User: What is the target, and where does the binder sit on it?

Model: It is a tetratricopeptide repeat protein from Clostridium, possibly just one domain. The site is a largely helical surface mixing charged, polar and hydrophobic side chains.

User: The binder is a nanobody, numbered sequentially along its chain.

Target: MFEIIERDLEDILKEKIKSCNFAIENIDSLESIKHMDKVYLSRAQFRLTLIKEFNYDDTYEEVLKDVEEALKINPNNLNGQKLKVEVEELLKNS

Starting nanobody: QVQLVESGGGLVQVGGSLRLSCVVSGSIDGSNDLGWYRQAPGKRREMVADISQFGFPIYAGSVKGRFTISRDNAKKTSYLQMNNVKPEDTGVYYCRLDNGKAYWGQGTQVTVSS

Folding the sequences together gives this model.
């Protein structure tokens, strides 16, 4: 099972990103946008994993933009604050 | 070492409900997503639901509105609440943890009978 899982993980991350894209593209104007911070943070982490584990061409700047969108929605999101620091360090060392 | 243990599977009647649990043991550095997959005889394993470390749930279209995934990070546990079950929900349900690598449980059988 584990011996073939790395390719499956790549495909799963792509599908998860598509789900995030769908949620972002279809925000209902009557819905609270506070819940969208979780969607942006999830997309940021999926993208970061693709870059780090699968050498994707996405940039850490694109990941940071998703984190910043999440913090614009909810500045008190501790996970977002922590992820921002992590991605900023990766940018500095790239 | 990381282990995932599913429980709560069994026999359930069409239209009924069942709750699956997945307990994660061992040390995991960093972020993790928790998911549920299922495999029916003669079919490939398919995603049922996933919940990110940040609490964003994703569902397969066939279960949306009927199943709910949740997580309790203090207990290192994922839950799949299965409501209004259908015969096509029959299969082995696997817990999955994603943390840069993927980990799988051994599976729990769910059988929907009429």

How are the mutants judged?

Model: Each is compared with the reference, the best design so far. All structures and binding changes come from a model's predictions of the interface, not from measurements.

User: What do the edits F54Y and G55F do?

Model: In the nanobody's CDR2, Phe54 rests against the target's Leu41, Ser42, Gln45 and Asn79, while Gly55 grazes target Lys38. The mutant ranks worse. The model cannot place it reliably, perhaps because the loop has little room for added bulk.

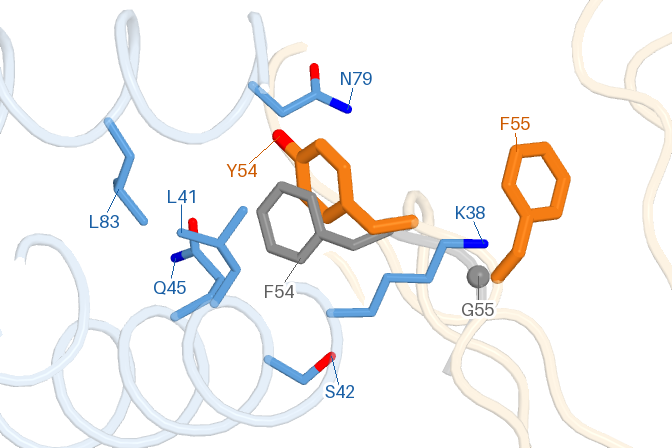
F54Y and G55F overlaid on the reference pose near Lys38, Leu41 and Gln45, with old side chains gray, new ones orange and target residues blue. The close-ups each come from a single predicted structure, whose polar contacts are dashed; some don't hold up in repeat predictions, and the text doesn't count them.

User: How about D50E with I58S?

Model: Both are in CDR2: Asp50 forms a salt bridge with target Lys16, and Ile58 lies against Lys16 and Ser19. This pair ranks far worse, with no dependable pose. Glutamate may overreach the lysine, or serine may leave it poorly covered.

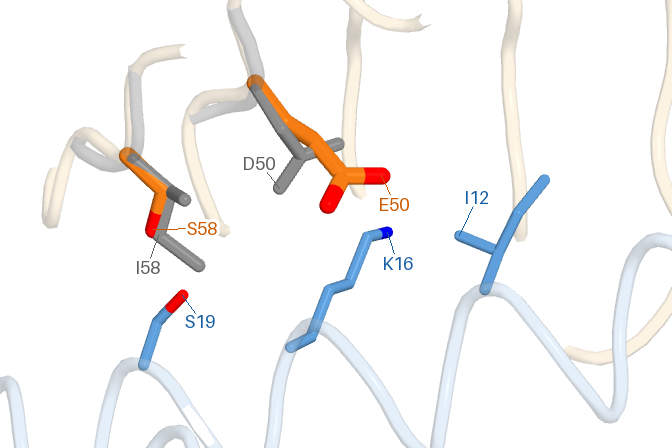
D50E and I58S overlaid on the reference pose near Ile12, Lys16 and Ser19.

User: And D98S with K101L, in CDR3?

Model: Asp98 also pairs with target Lys16 and contacts Leu9, which the binder's Lys101 only brushes. The change is computed to be strongly unfavorable. Its placement is uncertain, but losing a negative charge beside the lysine is a plausible cause.

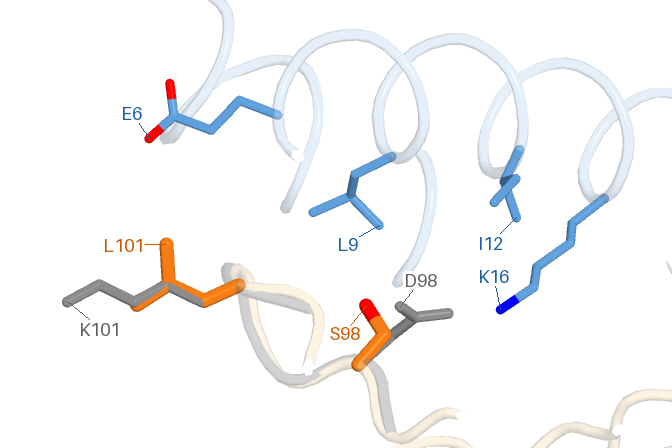
D98S and K101L overlaid on the reference pose near Leu9 and Lys16.

User: What happens with D50Y and A102V?

Model: Asp50 bridges to target Lys16, and Ala102 in CDR3 touches target Ile5. The mutant ranks far worse and finds no convincing pose. Tyrosine may crowd the lysine without balancing its charge.

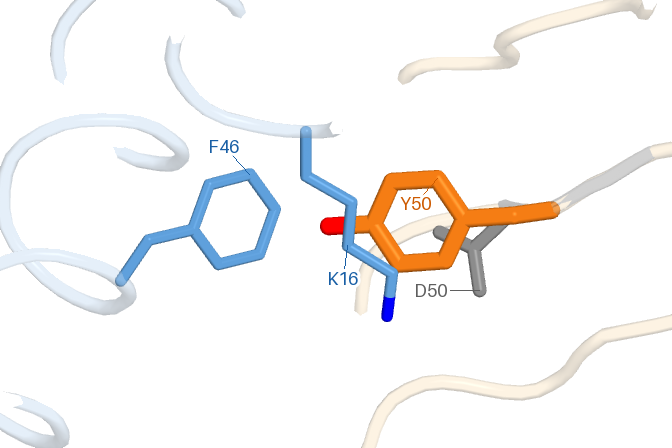
D50Y overlaid on the reference pose near Lys16 and Phe46.

User: What about D50W with D98I?

Model: These edits replace two aspartates that pair with target Lys16. Together they are computed to be unfavorable, with no trustworthy pose. Hydrophobic side chains probably substitute poorly for those salt bridges.

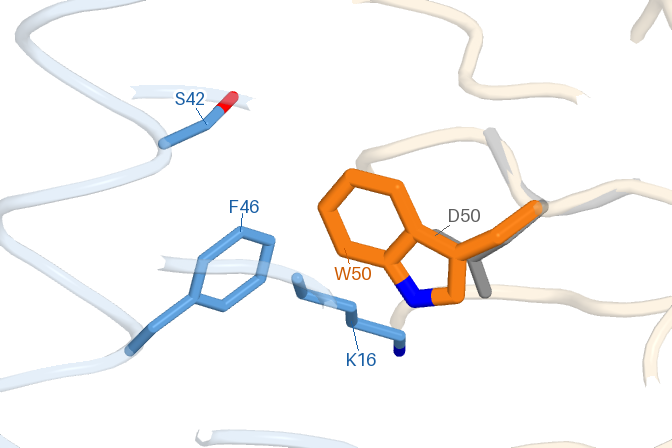
D50W overlaid on the reference pose near Lys16, Ser42 and Phe46.

User: How do S52T and G55D fare?

Model: In CDR2, Ser52 hydrogen-bonds to target Ser42, and Gly55 skims Lys38. This mutant ranks better and becomes the reference. Thr52 keeps the hydrogen bond and packs against Ser42 and Phe46, while the binder's Asp55 and Phe54 settle against Lys38. Threonine's methyl may fill a gap, and aspartate may suit the nearby positive charge, but their effects cannot be separated.

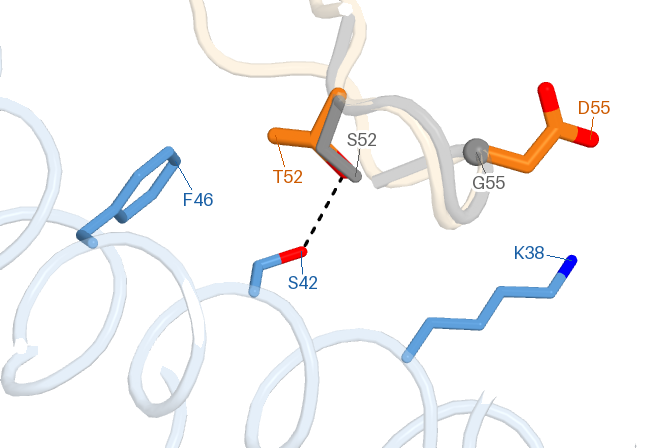
S52T and G55D beside Lys38, Ser42 and Phe46.

User: And F56L with A102G?

Model: Phe56 in CDR2 leans on target Cys20, Lys38 and Val39; Ala102 now has no lasting target contact. The pair is computed to be favorable, so both edits join the reference. Leu56 retains Lys38 and Val39, and Gly102 makes no steady contact. Packing is lost with Cys20, between Asp55 and Lys38, and between Ile58 and Ser19. The contacts do not explain the gain, though a smaller residue 56 may fit more easily.

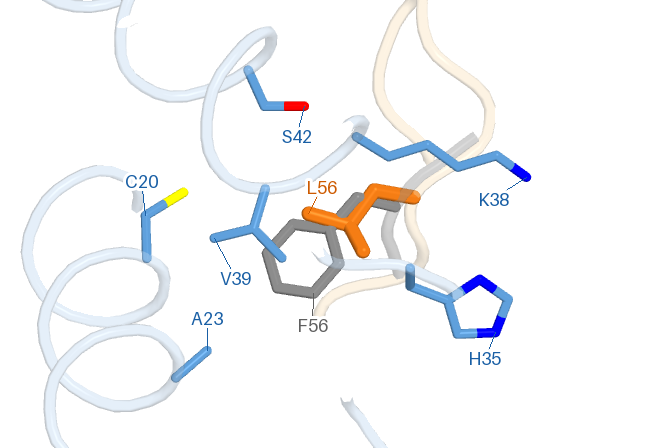
F56L beside Cys20, Lys38 and Val39.

User: What do D33S and G100H do?

Model: Asp33 in CDR1 forms another salt bridge with target Lys16, and Gly100 in CDR3 grazes Leu9. The result ranks worse. Ser33 hardly reaches Lys16, and His100 finds no stable partner. The binder's Tyr37 and Met47 gain contacts with Lys16, but Asp98 loses its bridge and Arg96 leaves target Ile12. Weaker charge pairing probably outweighs the additions.

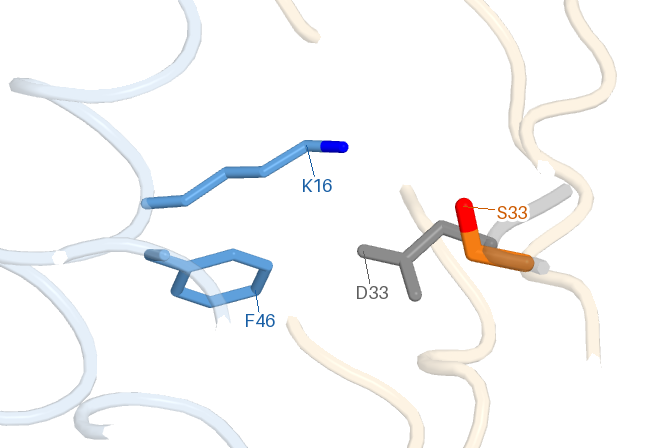
D33S beside Lys16 and Phe46.

User: How about D33Y with D55W?

Model: Asp33 pairs with target Lys16, while Asp55 now just brushes Lys38. These edits are computed to be highly unfavorable, leaving the pose unresolved. Trading acids for large rings near lysines may cost both attraction and fit.

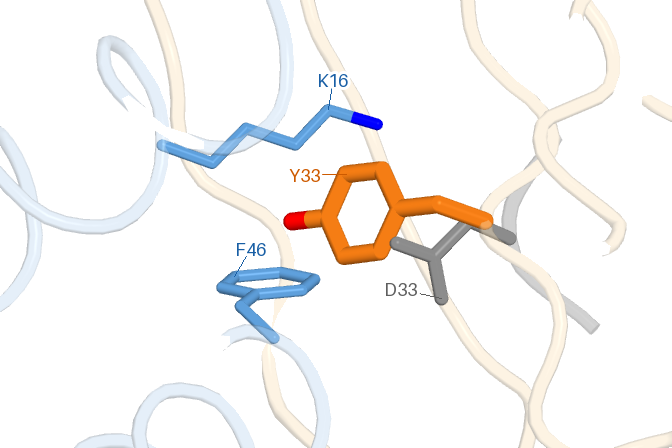
D33Y beside Lys16 and Phe46.

User: What about D33N alone?

Model: It swaps the acid facing target Lys16 for a similarly shaped neutral amide. The mutant ranks far worse. The pose shifts, and Asn33 only skims Lys16 and Phe46. Again Tyr37 and Met47 meet Lys16, while Asp98 loses its bridge and Arg96 its contact with Ile12. This isolated edit suggests that the charge itself matters.

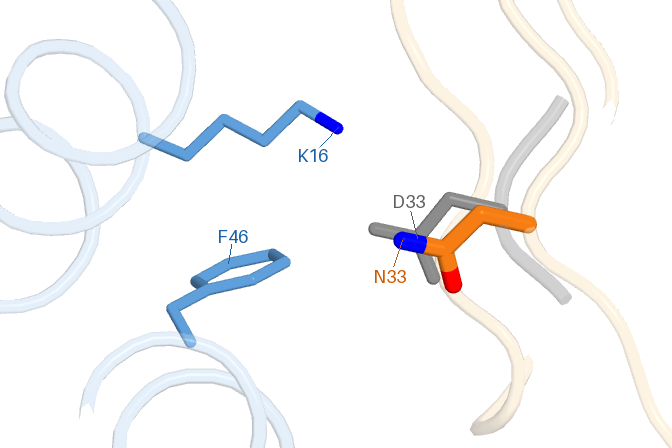
D33N beside Lys16 and Phe46.

User: And F54L with G100V?

Model: Phe54 covers target Leu41, Ser42, Gln45 and Asn79, and Gly100 lightly touches Leu9. This combination ranks far worse. Leu54 packs against Lys38, Leu41 and Asn79 and makes a backbone hydrogen bond with Lys38, while Val100 meets target Glu53. However, both Leu54 and Thr52 lose their hold on Ser42, so the flat ring may help seat CDR2.

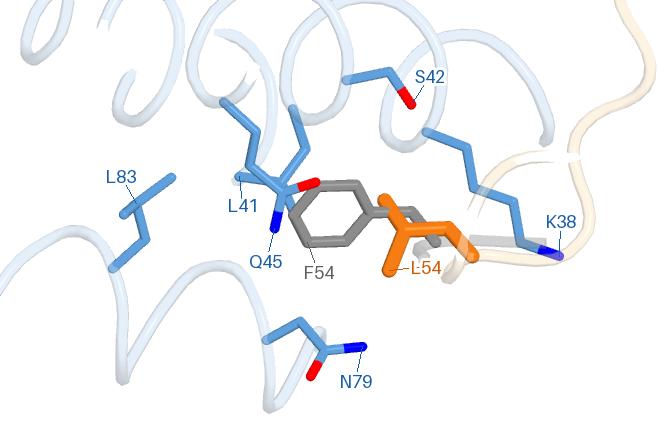
F54L beside Lys38, Leu41, Ser42, Gln45 and Asn79.

User: What happens with D33N plus D50K?

Model: Both aspartates bridge to target Lys16. Replacing them is computed to be very unfavorable, and no reliable pose emerges. Lys50 could repel the target lysine, although D33N is already costly alone.

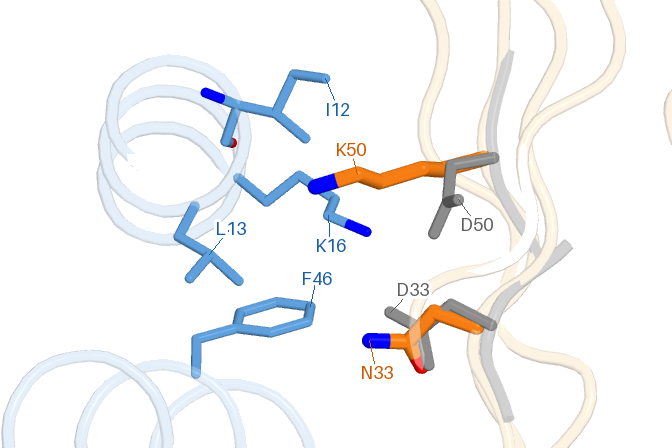
D33N and D50K overlaid on the reference pose near Ile12, Lys16 and Phe46.

User: How do F54E and R96I fare?

Model: Phe54 occupies the patch around target Leu41, and Arg96 in CDR3 lies against Ile12. The mutant ranks far worse. In a shifted pose, Glu54 packs against Lys38, Leu41 and Asn79, hydrogen-bonding to Gln45, Asn79 and, through the backbone, Lys38. Ile96 scarcely reaches Ile12. The polar bonds apparently cannot repay the loss of the ring, arginine's reach, or both.

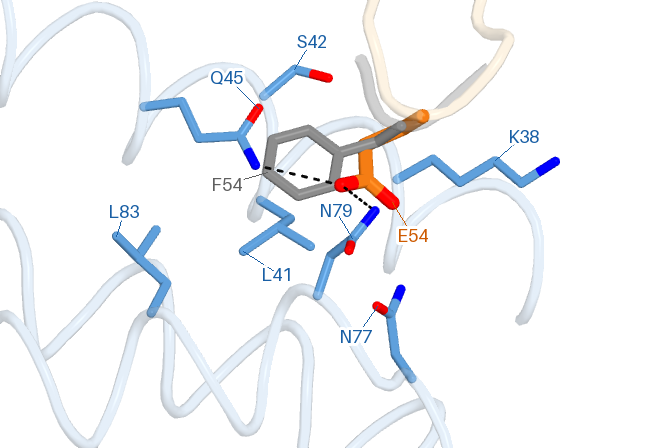
F54E beside Lys38, Leu41, Gln45 and Asn79.

User: What about D33L with T52S?

Model: Asp33 pairs with target Lys16; Thr52 bonds to Ser42 and touches Phe46. Together the edits rank far worse, with no clear placement. Losing the charge may suffice, so the methyl's contribution stays uncertain.

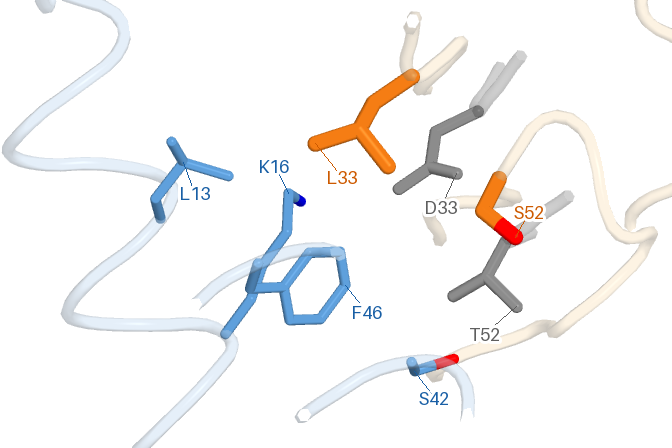
D33L and T52S beside Lys16, Ser42 and Phe46.

User: And D33M?

Model: A flexible, nonpolar chain replaces the acid bridging to target Lys16. The edit is computed to be strongly unfavorable, and the model settles on no pose. As with the other replacements here, the missing charge is the likely reason.

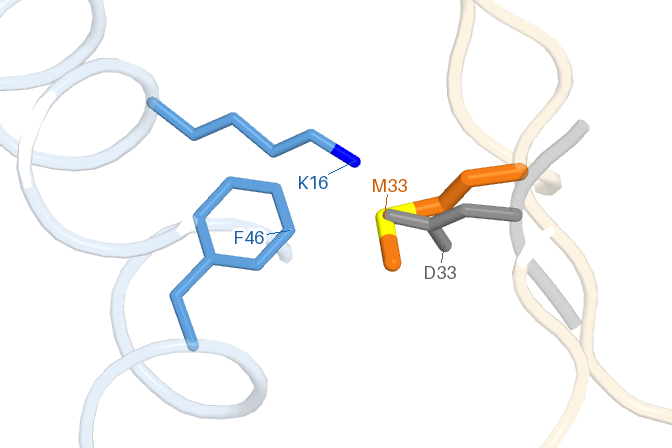
D33M beside Lys16 and Phe46.

User: What does L56A do?

Model: Leu56 sits against target Lys38 and Val39. This mutant ranks far better and becomes the reference. Ala56 keeps both contacts, the pose shifts, and the binder's framework Met47 gains packing against target Glu15 and Lys16, plus a backbone hydrogen bond with Glu15. Removing bulk probably lets the nanobody settle closer.

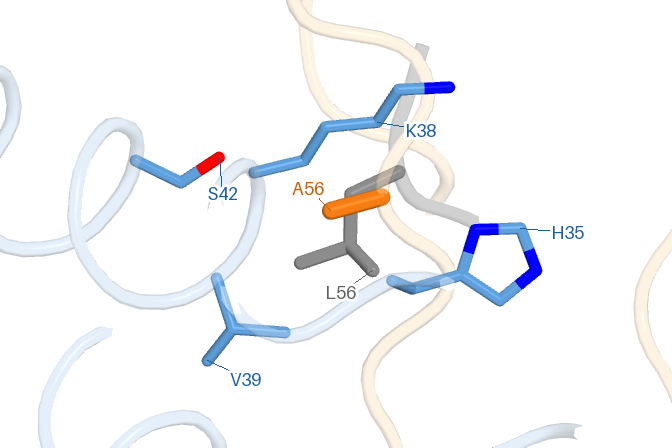
L56A beside His35, Lys38, Val39 and Ser42.

User: Which design is best overall?

Model: The L56A mutant, which ranks far better than the start and has a confidently predicted interface. Relative to the start, it carries S52T, G55D, F56A and A102G.

Final nanobody: QVQLVESGGGLVQVGGSLRLSCVVSGSIDGSNDLGWYRQAPGKRREMVADITQFDAPIYAGSVKGRFTISRDNAKKTSYLQMNNVKPEDTGVYYCRLDNGKGYWGQGTQVTVSS

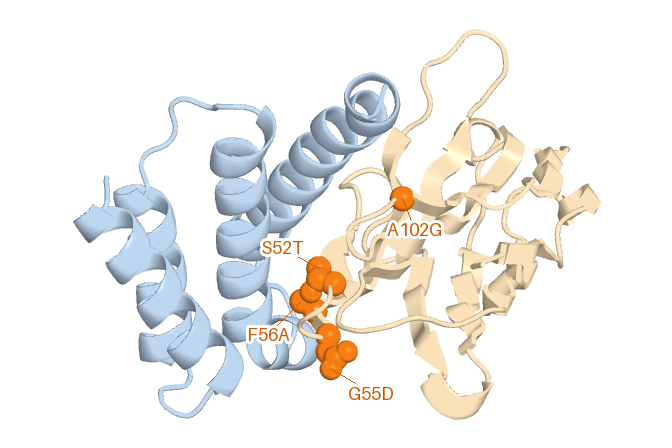
The final complex, with the target pale blue, the binder pale orange and side chains that differ from the start as orange spheres.

User: So what does this target want from a binder?

Model: The predictions favor acids around target Lys16, supplied by the binder's Asp33, Asp50 and Asp98. The evidence is clearest for Asp33, since the others change only in paired edits.

In CDR2, they favor a small residue at 56 against target Lys38 and Val39. With less certainty, they favor phenylalanine at 54 over Leu41 and Gln45, and threonine at 52 beside Ser42 and Phe46. The binder's Tyr37, Arg96 and Trp104 cover target Ile12, while Met47, Ile58 and Tyr59 extend the modelled interface along the helix bearing Ser19.

They disfavor neutralizing or reversing the charges facing Lys16 and keeping bulk at 56. Mutants with large rings at 50 or 55, or without Phe54, also rank worse, even when they add hydrogen bonds.